The binder covers a largely helical surface near the C-terminus of its target, a Sigma-70 family RNA polymerase sigma factor from Chloroflexota. This surface is rich in arginine, with small and nonpolar residues in between.

Target sequence: MGDALYDVGELEALIDRVYEPTRRYALRRASPDEAEDAVSETMLLLWQQPERIPKGSEVGWSIGVCRKVLANMRRKRLRRESLLGRFVTQLLPAAPAPVISREPEISAALSALPERDREALLLAVWDELPAREVGRVLGVSANAAAIRIHRAKRRMRDLLKEA

Starting design, a 92-residue minibinder: MSLKELDREAKEKLREVRDAYRAGRISRREYIFEALDIFEETNDEMVKNGYLPPDDHGEEGSFPMKAYRIAQAFEEGDDEKALKLLEEVISA

In silico complex, binder last:
Amino acid sequence: MGDALYDVGELEALIDRVYEPTRRYALRRASPDEAEDAVSETMLLLWQQPERIPKGSEVGWSIGVCRKVLANMRRKRLRRESLLGRFVTQLLPAAPAPVISREPEISAALSALPERDREALLLAVWDELPAREVGRVLGVSANAAAIRIHRAKRRMRDLLKEA
Amino acid sequence: MSLKELDREAKEKLREVRDAYRAGRISRREYIFEALDIFEETNDEMVKNGYLPPDDHGEEGSFPMKAYRIAQAFEEGDDEKALKLLEEVISA
Repeated sequence: MGDALYDVGELEALIDRVYEPTRRYALRRASPDEAEDAVSETMLLLWQQPERIPKGSEVGWSIGVCRKVLANMRRKRLRRESLLGRFVTQLLPAAPAPVISREPEISAALSALPERDREALLLAVWDELPAREVGRVLGVSANAAAIRIHRAKRRMRDLLKEA
Repeated sequence: MSLKELDREAKEKLREVRDAYRAGRISRREYIFEALDIFEETNDEMVKNGYLPPDDHGEEGSFPMKAYRIAQAFEEGDDEKALKLLEEVISA
């Protein structure tokens, strides 16, 4: 027995609220075409299962769904490229690495962070999520997320000072 | 695993890293970074075992809250405060 947490009007208003934060999240982590596709899929998934959206954490939830959608899209793309590569690899150049930041020093420092710390930091700083919401996105506790964020900020400061 | 056992195991790991720091094998900064890794792992185990709600930092004075305070002090650049709090955890 599931209770609907939203009627249609509430769900439309929620989607309007989470759309832009989710789009910004995706654009910072994927090409414009991939980001558009991921956001569209995310909004559809929210619409299909509104009972799963926690009140008070709607933005973090939407970003968490989008993160999973992007990860799946990347796995499918890499799988296709690997298969194509097996048949034509010796003729194709390597794809360029994704750009995280336009500033070389910041980009190098971000790349030097452990991936889990970098993800938590970017969710906190770029997406402005509180630690509890970062934890929900990453599937860790609010306390673990807070530790990651604080540790990552310190590591960034140290790396940028040493550069 | 009981809460007491999780606490004991975390403190055991922390003492090992502290020994490395006291011996000069790692810096103070490296010691605190290693401690934060141990805290994160311990917090996740507490949640998995039902001792800490996933949305909660824990009660004031508890192991999870102290871990949070250490991380906060360290981010702020107050390594001495972080180290003092860390010693309190190990000695508790």

All structures and binding effects described here are computational predictions, and none is a laboratory measurement. Each trial changes the incumbent, the best design so far, and is compared with it.

Trial 1 changes D55->M, and by the model's reckoning the variant is a far weaker binder than the incumbent. In the incumbent, loop residue D55 lies against target R132 and forms a salt bridge with target R136. Methionine cannot supply that charge, which may be why the variant has no reliable placement on the target.

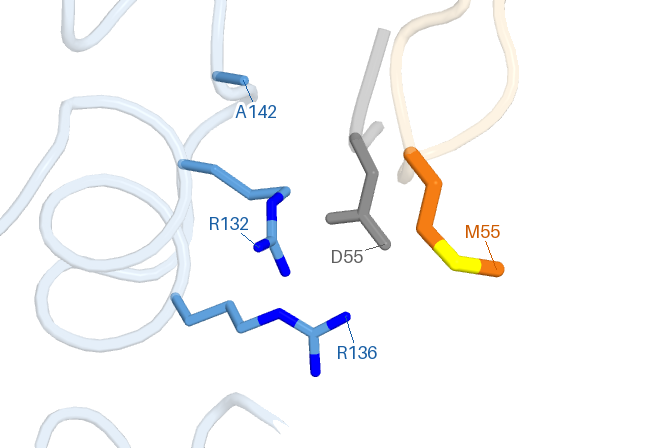
D55->M is overlaid on the incumbent's pose near target R132 and R136, with the old side chain in gray, the new one in orange and target residues in blue. Each close-up shows one of several predicted models, with close polar atoms joined by dashes; some don't hold up in repeat predictions, and the text doesn't count them.

Trial 2 changes A71->D, and predicted affinity declines sharply. A71, on binder helix 3, fits against target I147 and H150. Aspartate would push a larger, charged group against the nonpolar isoleucine, a likely reason that no dependable complex emerges.

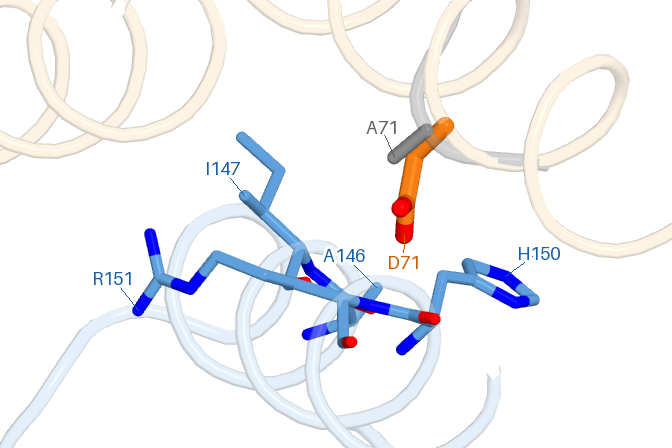
A71->D is overlaid on the incumbent's pose beside target I147 and H150.

Trial 3 changes F33->V, which is detrimental to modelled binding. On binder helix 2, F33 rests against target R151, R154 and R155, whereas valine only grazes R151. Binder N43 also loses its hydrogen bond to target N143. Arginines offer long, partly nonpolar surfaces to an aromatic ring, and valine appears too short to cover them.

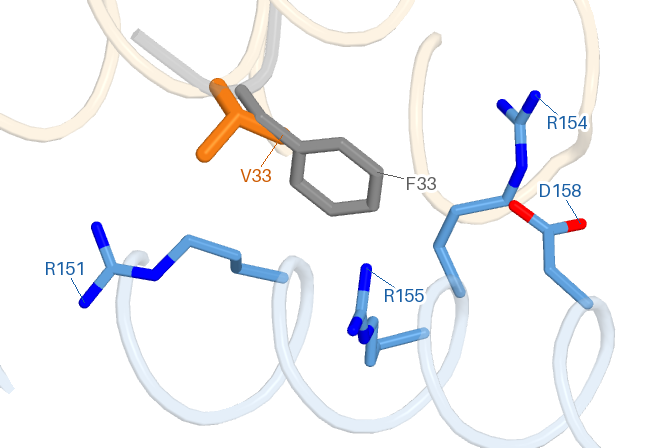
F33->V is shown with target R151, R154 and R155.

Trial 4 combines L36->D and D44->P, and the likely result is much worse binding. Both positions lie on helix 2, where L36 contacts target I147 and R151, and D44 brushes target V140, S141 and A144. The variant's binding mode is unresolved. A buried charge or a proline-distorted helix could each be responsible.

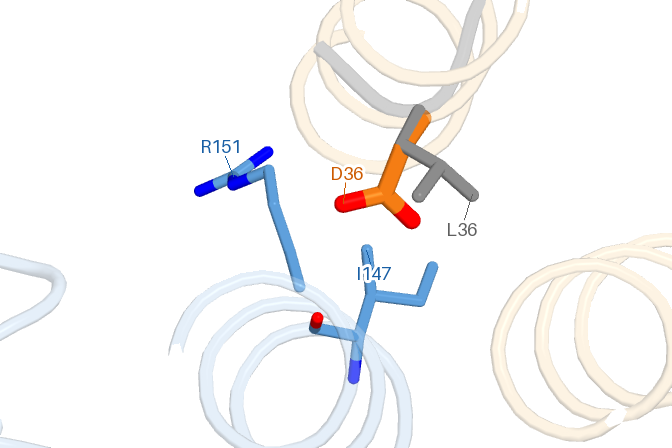
L36->D is overlaid on the incumbent's pose beside target I147 and R151.

Trial 5 pairs E40->N with Q72->D, and the computed verdict is a severely impaired binder. E40, on helix 2, lies against target A144 and R148 and forms salt bridges with R148 and R151. Q72, on helix 3, contacts target H150. Both replacements are shorter and asparagine lacks the charge, but with no trustworthy structure their effects cannot be separated.

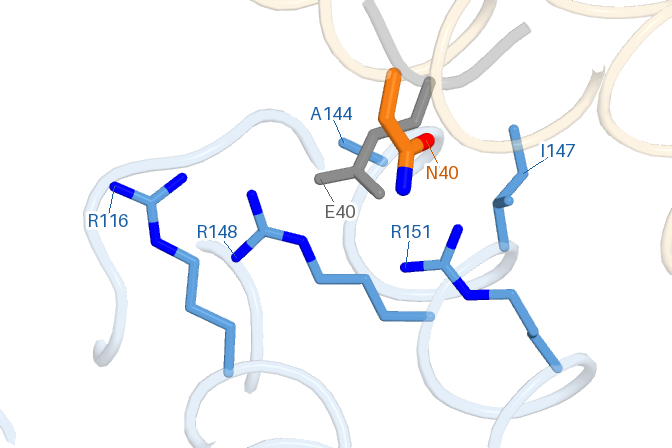
E40->N is shown with target A144, R148 and R151.

Trial 6 introduces F33->H and E40->H, and the model rates the variant far below the incumbent. Histidine offers a smaller, more polar ring to the target arginines at position 33 and no negative charge for R148 and R151 at position 40. Either loss could explain why the binder finds no convincing position.

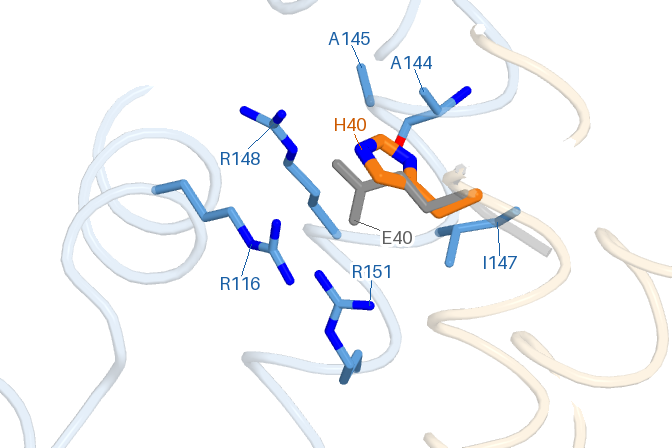
E40->H is overlaid on the incumbent's pose near target R148 and R151.

Trial 7 changes E40->K, with a steep decline in predicted affinity. Lysine puts a positive charge where glutamate pairs with target R148 and R151, and the complex can no longer be modelled with confidence. This single change, consistent with the asparagine and histidine variants, suggests that position 40 needs an acid.

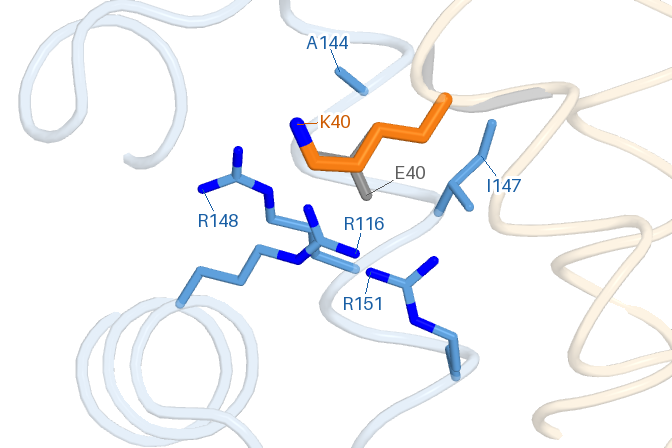
E40->K is overlaid on the incumbent's pose near target R148 and R151.

Trial 8 changes L36->F, which is strongly detrimental to computed binding. Phenylalanine contacts target I147 and R151 just as leucine does. Elsewhere, binder E75 gains a salt bridge with target K153, and binder E40 loses contact with target A144. These shifts do not explain so large a drop, although the ring may be too bulky for the site.

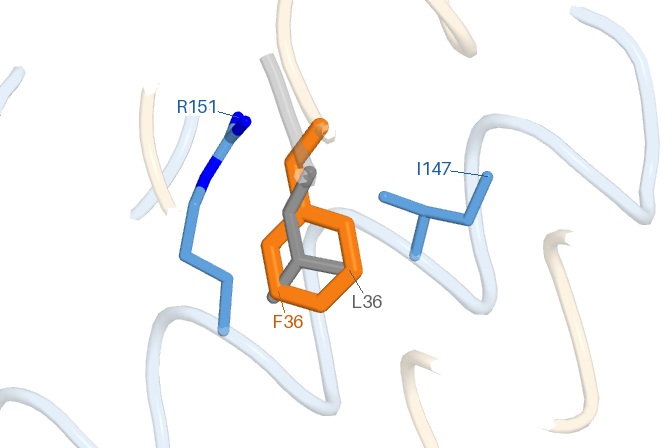
L36->F is shown with target I147 and R151.

Trial 9 changes D37->P, and binding is likely to be much worse. From helix 2, D37 forms salt bridges with target R116 and R151, while proline makes only glancing contact with R151. The lost charge and proline's tendency to disrupt helices probably both contribute.

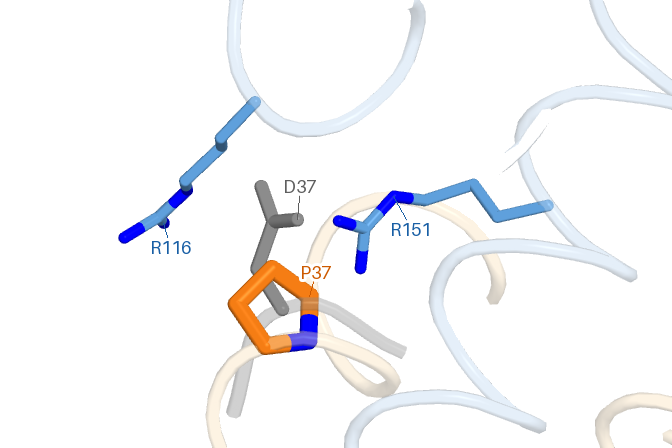
D37->P is shown with target R116 and R151.

Trial 10 combines R29->I and D44->H, and the predicted verdict is a roughly equivalent binder. R29, on helix 2, forms a salt bridge with target D158 but sits near the like charge of target R154. Isoleucine only skims both, so an attraction and a repulsion may disappear together. H44 makes no stable target contact, while binder N43 gains a hydrogen bond to target S141. Neither change is kept.

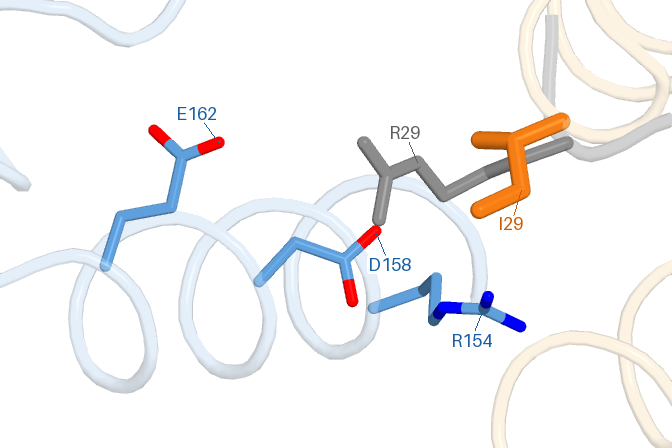
R29->I is shown with target R154 and D158.

Trial 11 pairs V47->S with P54->F, and by the model's estimate the variant binds far more weakly than the incumbent. V47, on helix 2, lightly touches target S141, and loop residue P54 forms a backbone-to-backbone hydrogen bond with target A142. The variant cannot be placed with any certainty. Proline may hold the loop in shape for that bond, though the serine could also be at fault.

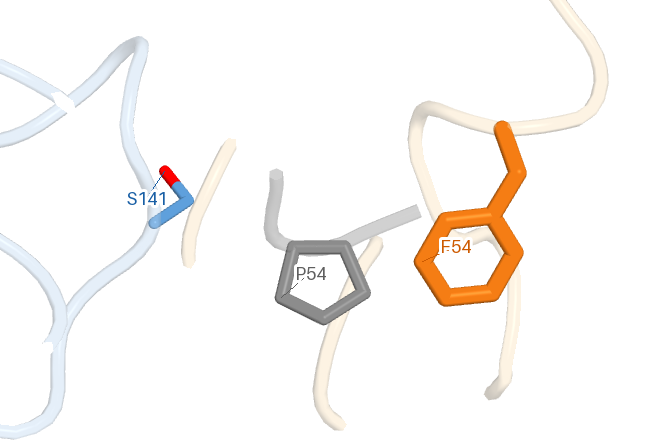
P54->F is overlaid on the incumbent's pose near target S141.

Trial 12 introduces F39->D and E75->H, and expected affinity falls greatly. F39, on helix 2, makes only slight contact with target I147, so its ring may mainly support the binder's own fold. E75, on helix 3, hydrogen-bonds to target H150, lies against H150 and K153, and makes a backbone hydrogen bond with target R157. No credible complex results, and either a disturbed fold or the loss of an acid from this basic patch could be the cause.

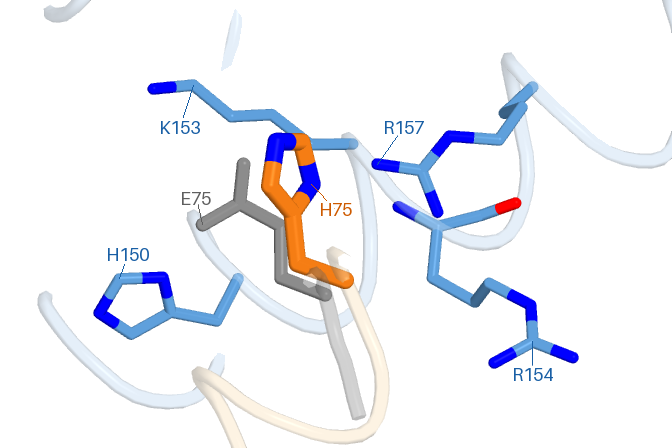
E75->H is overlaid on the incumbent's pose near target H150, K153 and R157.

Trial 13 changes D44->N, which is essentially neutral for predicted binding. Asparagine, similar in size to aspartate, keeps the same faint contacts with target V140, S141 and A144. The charge at position 44 seems to contribute little in this design, and the incumbent stays.

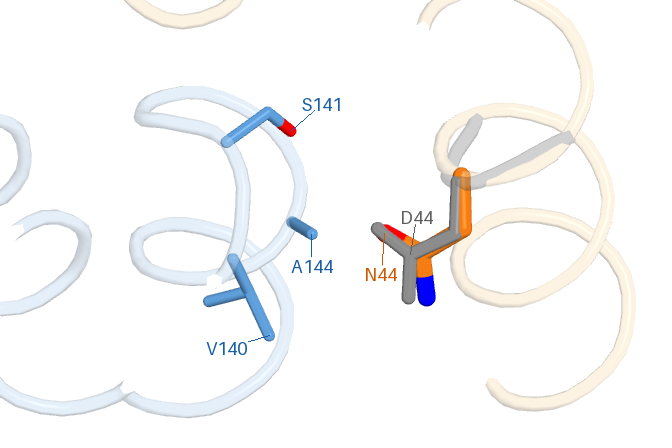
D44->N is shown with target V140, S141 and A144.

Trial 14 changes F74->M, and binding is likely to be about the same. On helix 3, methionine preserves the backbone hydrogen bond with target R154 but loses the ring's packing against that residue. Binder E75 gains a salt bridge with target K153, which may compensate. The change is not carried forward.

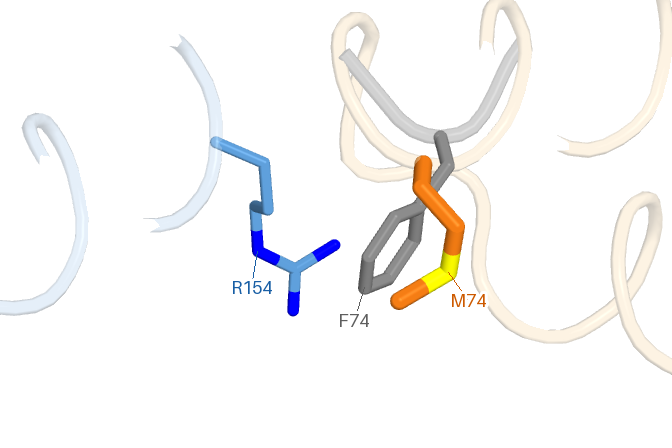
F74->M is shown with target R154.

Trial 15 combines F33->W and H57->Y, and the computed verdict is an improved binder. Tryptophan retains contact with target R151 and R155, gives up R154, and extends to target P114 and D117. In the loop, tyrosine keeps the backbone hydrogen bond with target N143 and now lies against target A146, but loses histidine's side-chain hydrogen bond to N143 and its packing against A142 and N143.

Elsewhere, binder R29 settles against target R154, binder F74 meets target R151, and binder D44 gains a hydrogen bond to the backbone of target S141. Broader aromatic coverage is a plausible reason for the gain, in keeping with the valine result at position 33, but neither change is tested alone. Both are kept in the new incumbent.

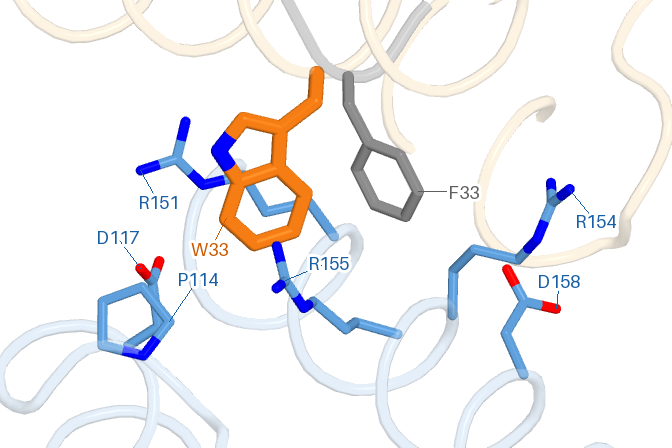
F33->W is shown with target P114, D117, R151 and R155.

Trial 16 changes D44->E, and by the model's reckoning the variant is a stronger binder than the incumbent. In that incumbent, D44 already lies against target V140 and hydrogen-bonds to both the backbone and side chain of S141. Glutamate preserves these contacts and adds packing against target A144, while binder D55 gains a backbone hydrogen bond with target R132. Since removing the charge earlier made little difference, the benefit probably comes from the longer reach. The change is kept.

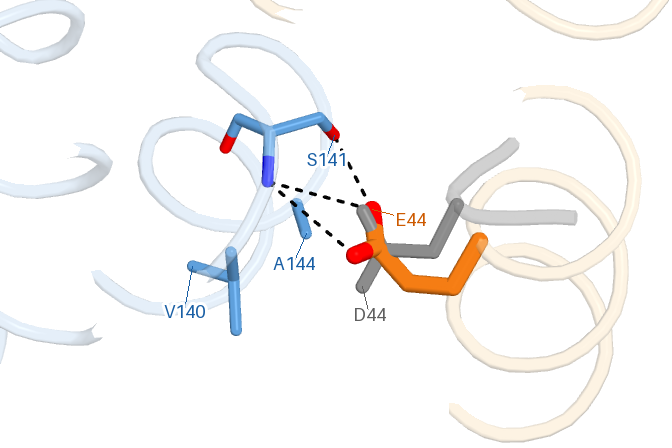
D44->E is shown with target V140, S141 and A144.

The best design overall carries F33->W, H57->Y and D44->E. It is predicted to bind far better than the starting design, and its interface is modelled with confidence.

Final sequence: MSLKELDREAKEKLREVRDAYRAGRISRREYIWEALDIFEETNEEMVKNGYLPPDDYGEEGSFPMKAYRIAQAFEEGDDEKALKLLEEVISA

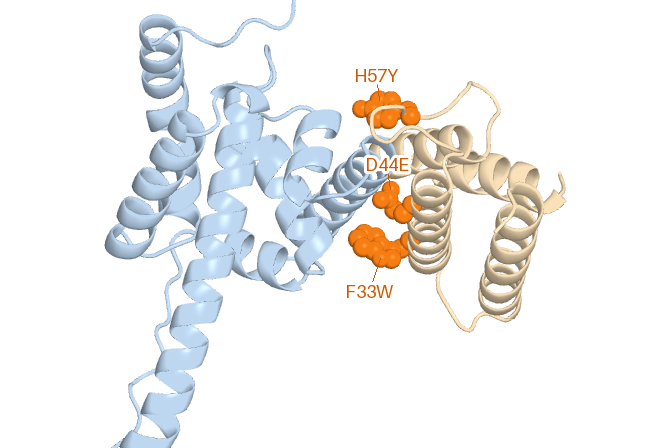
The final complex shows the target in pale blue and the binder in pale orange, with the side chains changed from the start as orange spheres.

For this target, the predictions favor a binder that meets the arginines with acids: D37 for target R116 and R151, E40 for R148 and R151, and D55 for R136. Around target I147 they favor nonpolar side chains of modest size, with leucine at binder position 36 and alanine at 71. Position 33 appears to need a large aromatic ring across target R151 and R155, with tryptophan there and tyrosine at 57 supported as a pair. At position 44, glutamate is favored for reaching target V140, S141 and A144. Binder P54 and E75 also make hydrogen bonds worth preserving, though each is changed only alongside another residue, while positions 29 and 74 appear more tolerant.

The predictions argue against removing or reversing the charges that pair with the arginines, placing an acid against target I147, shrinking binder position 33, enlarging position 36 to phenylalanine, or putting proline into helix 2.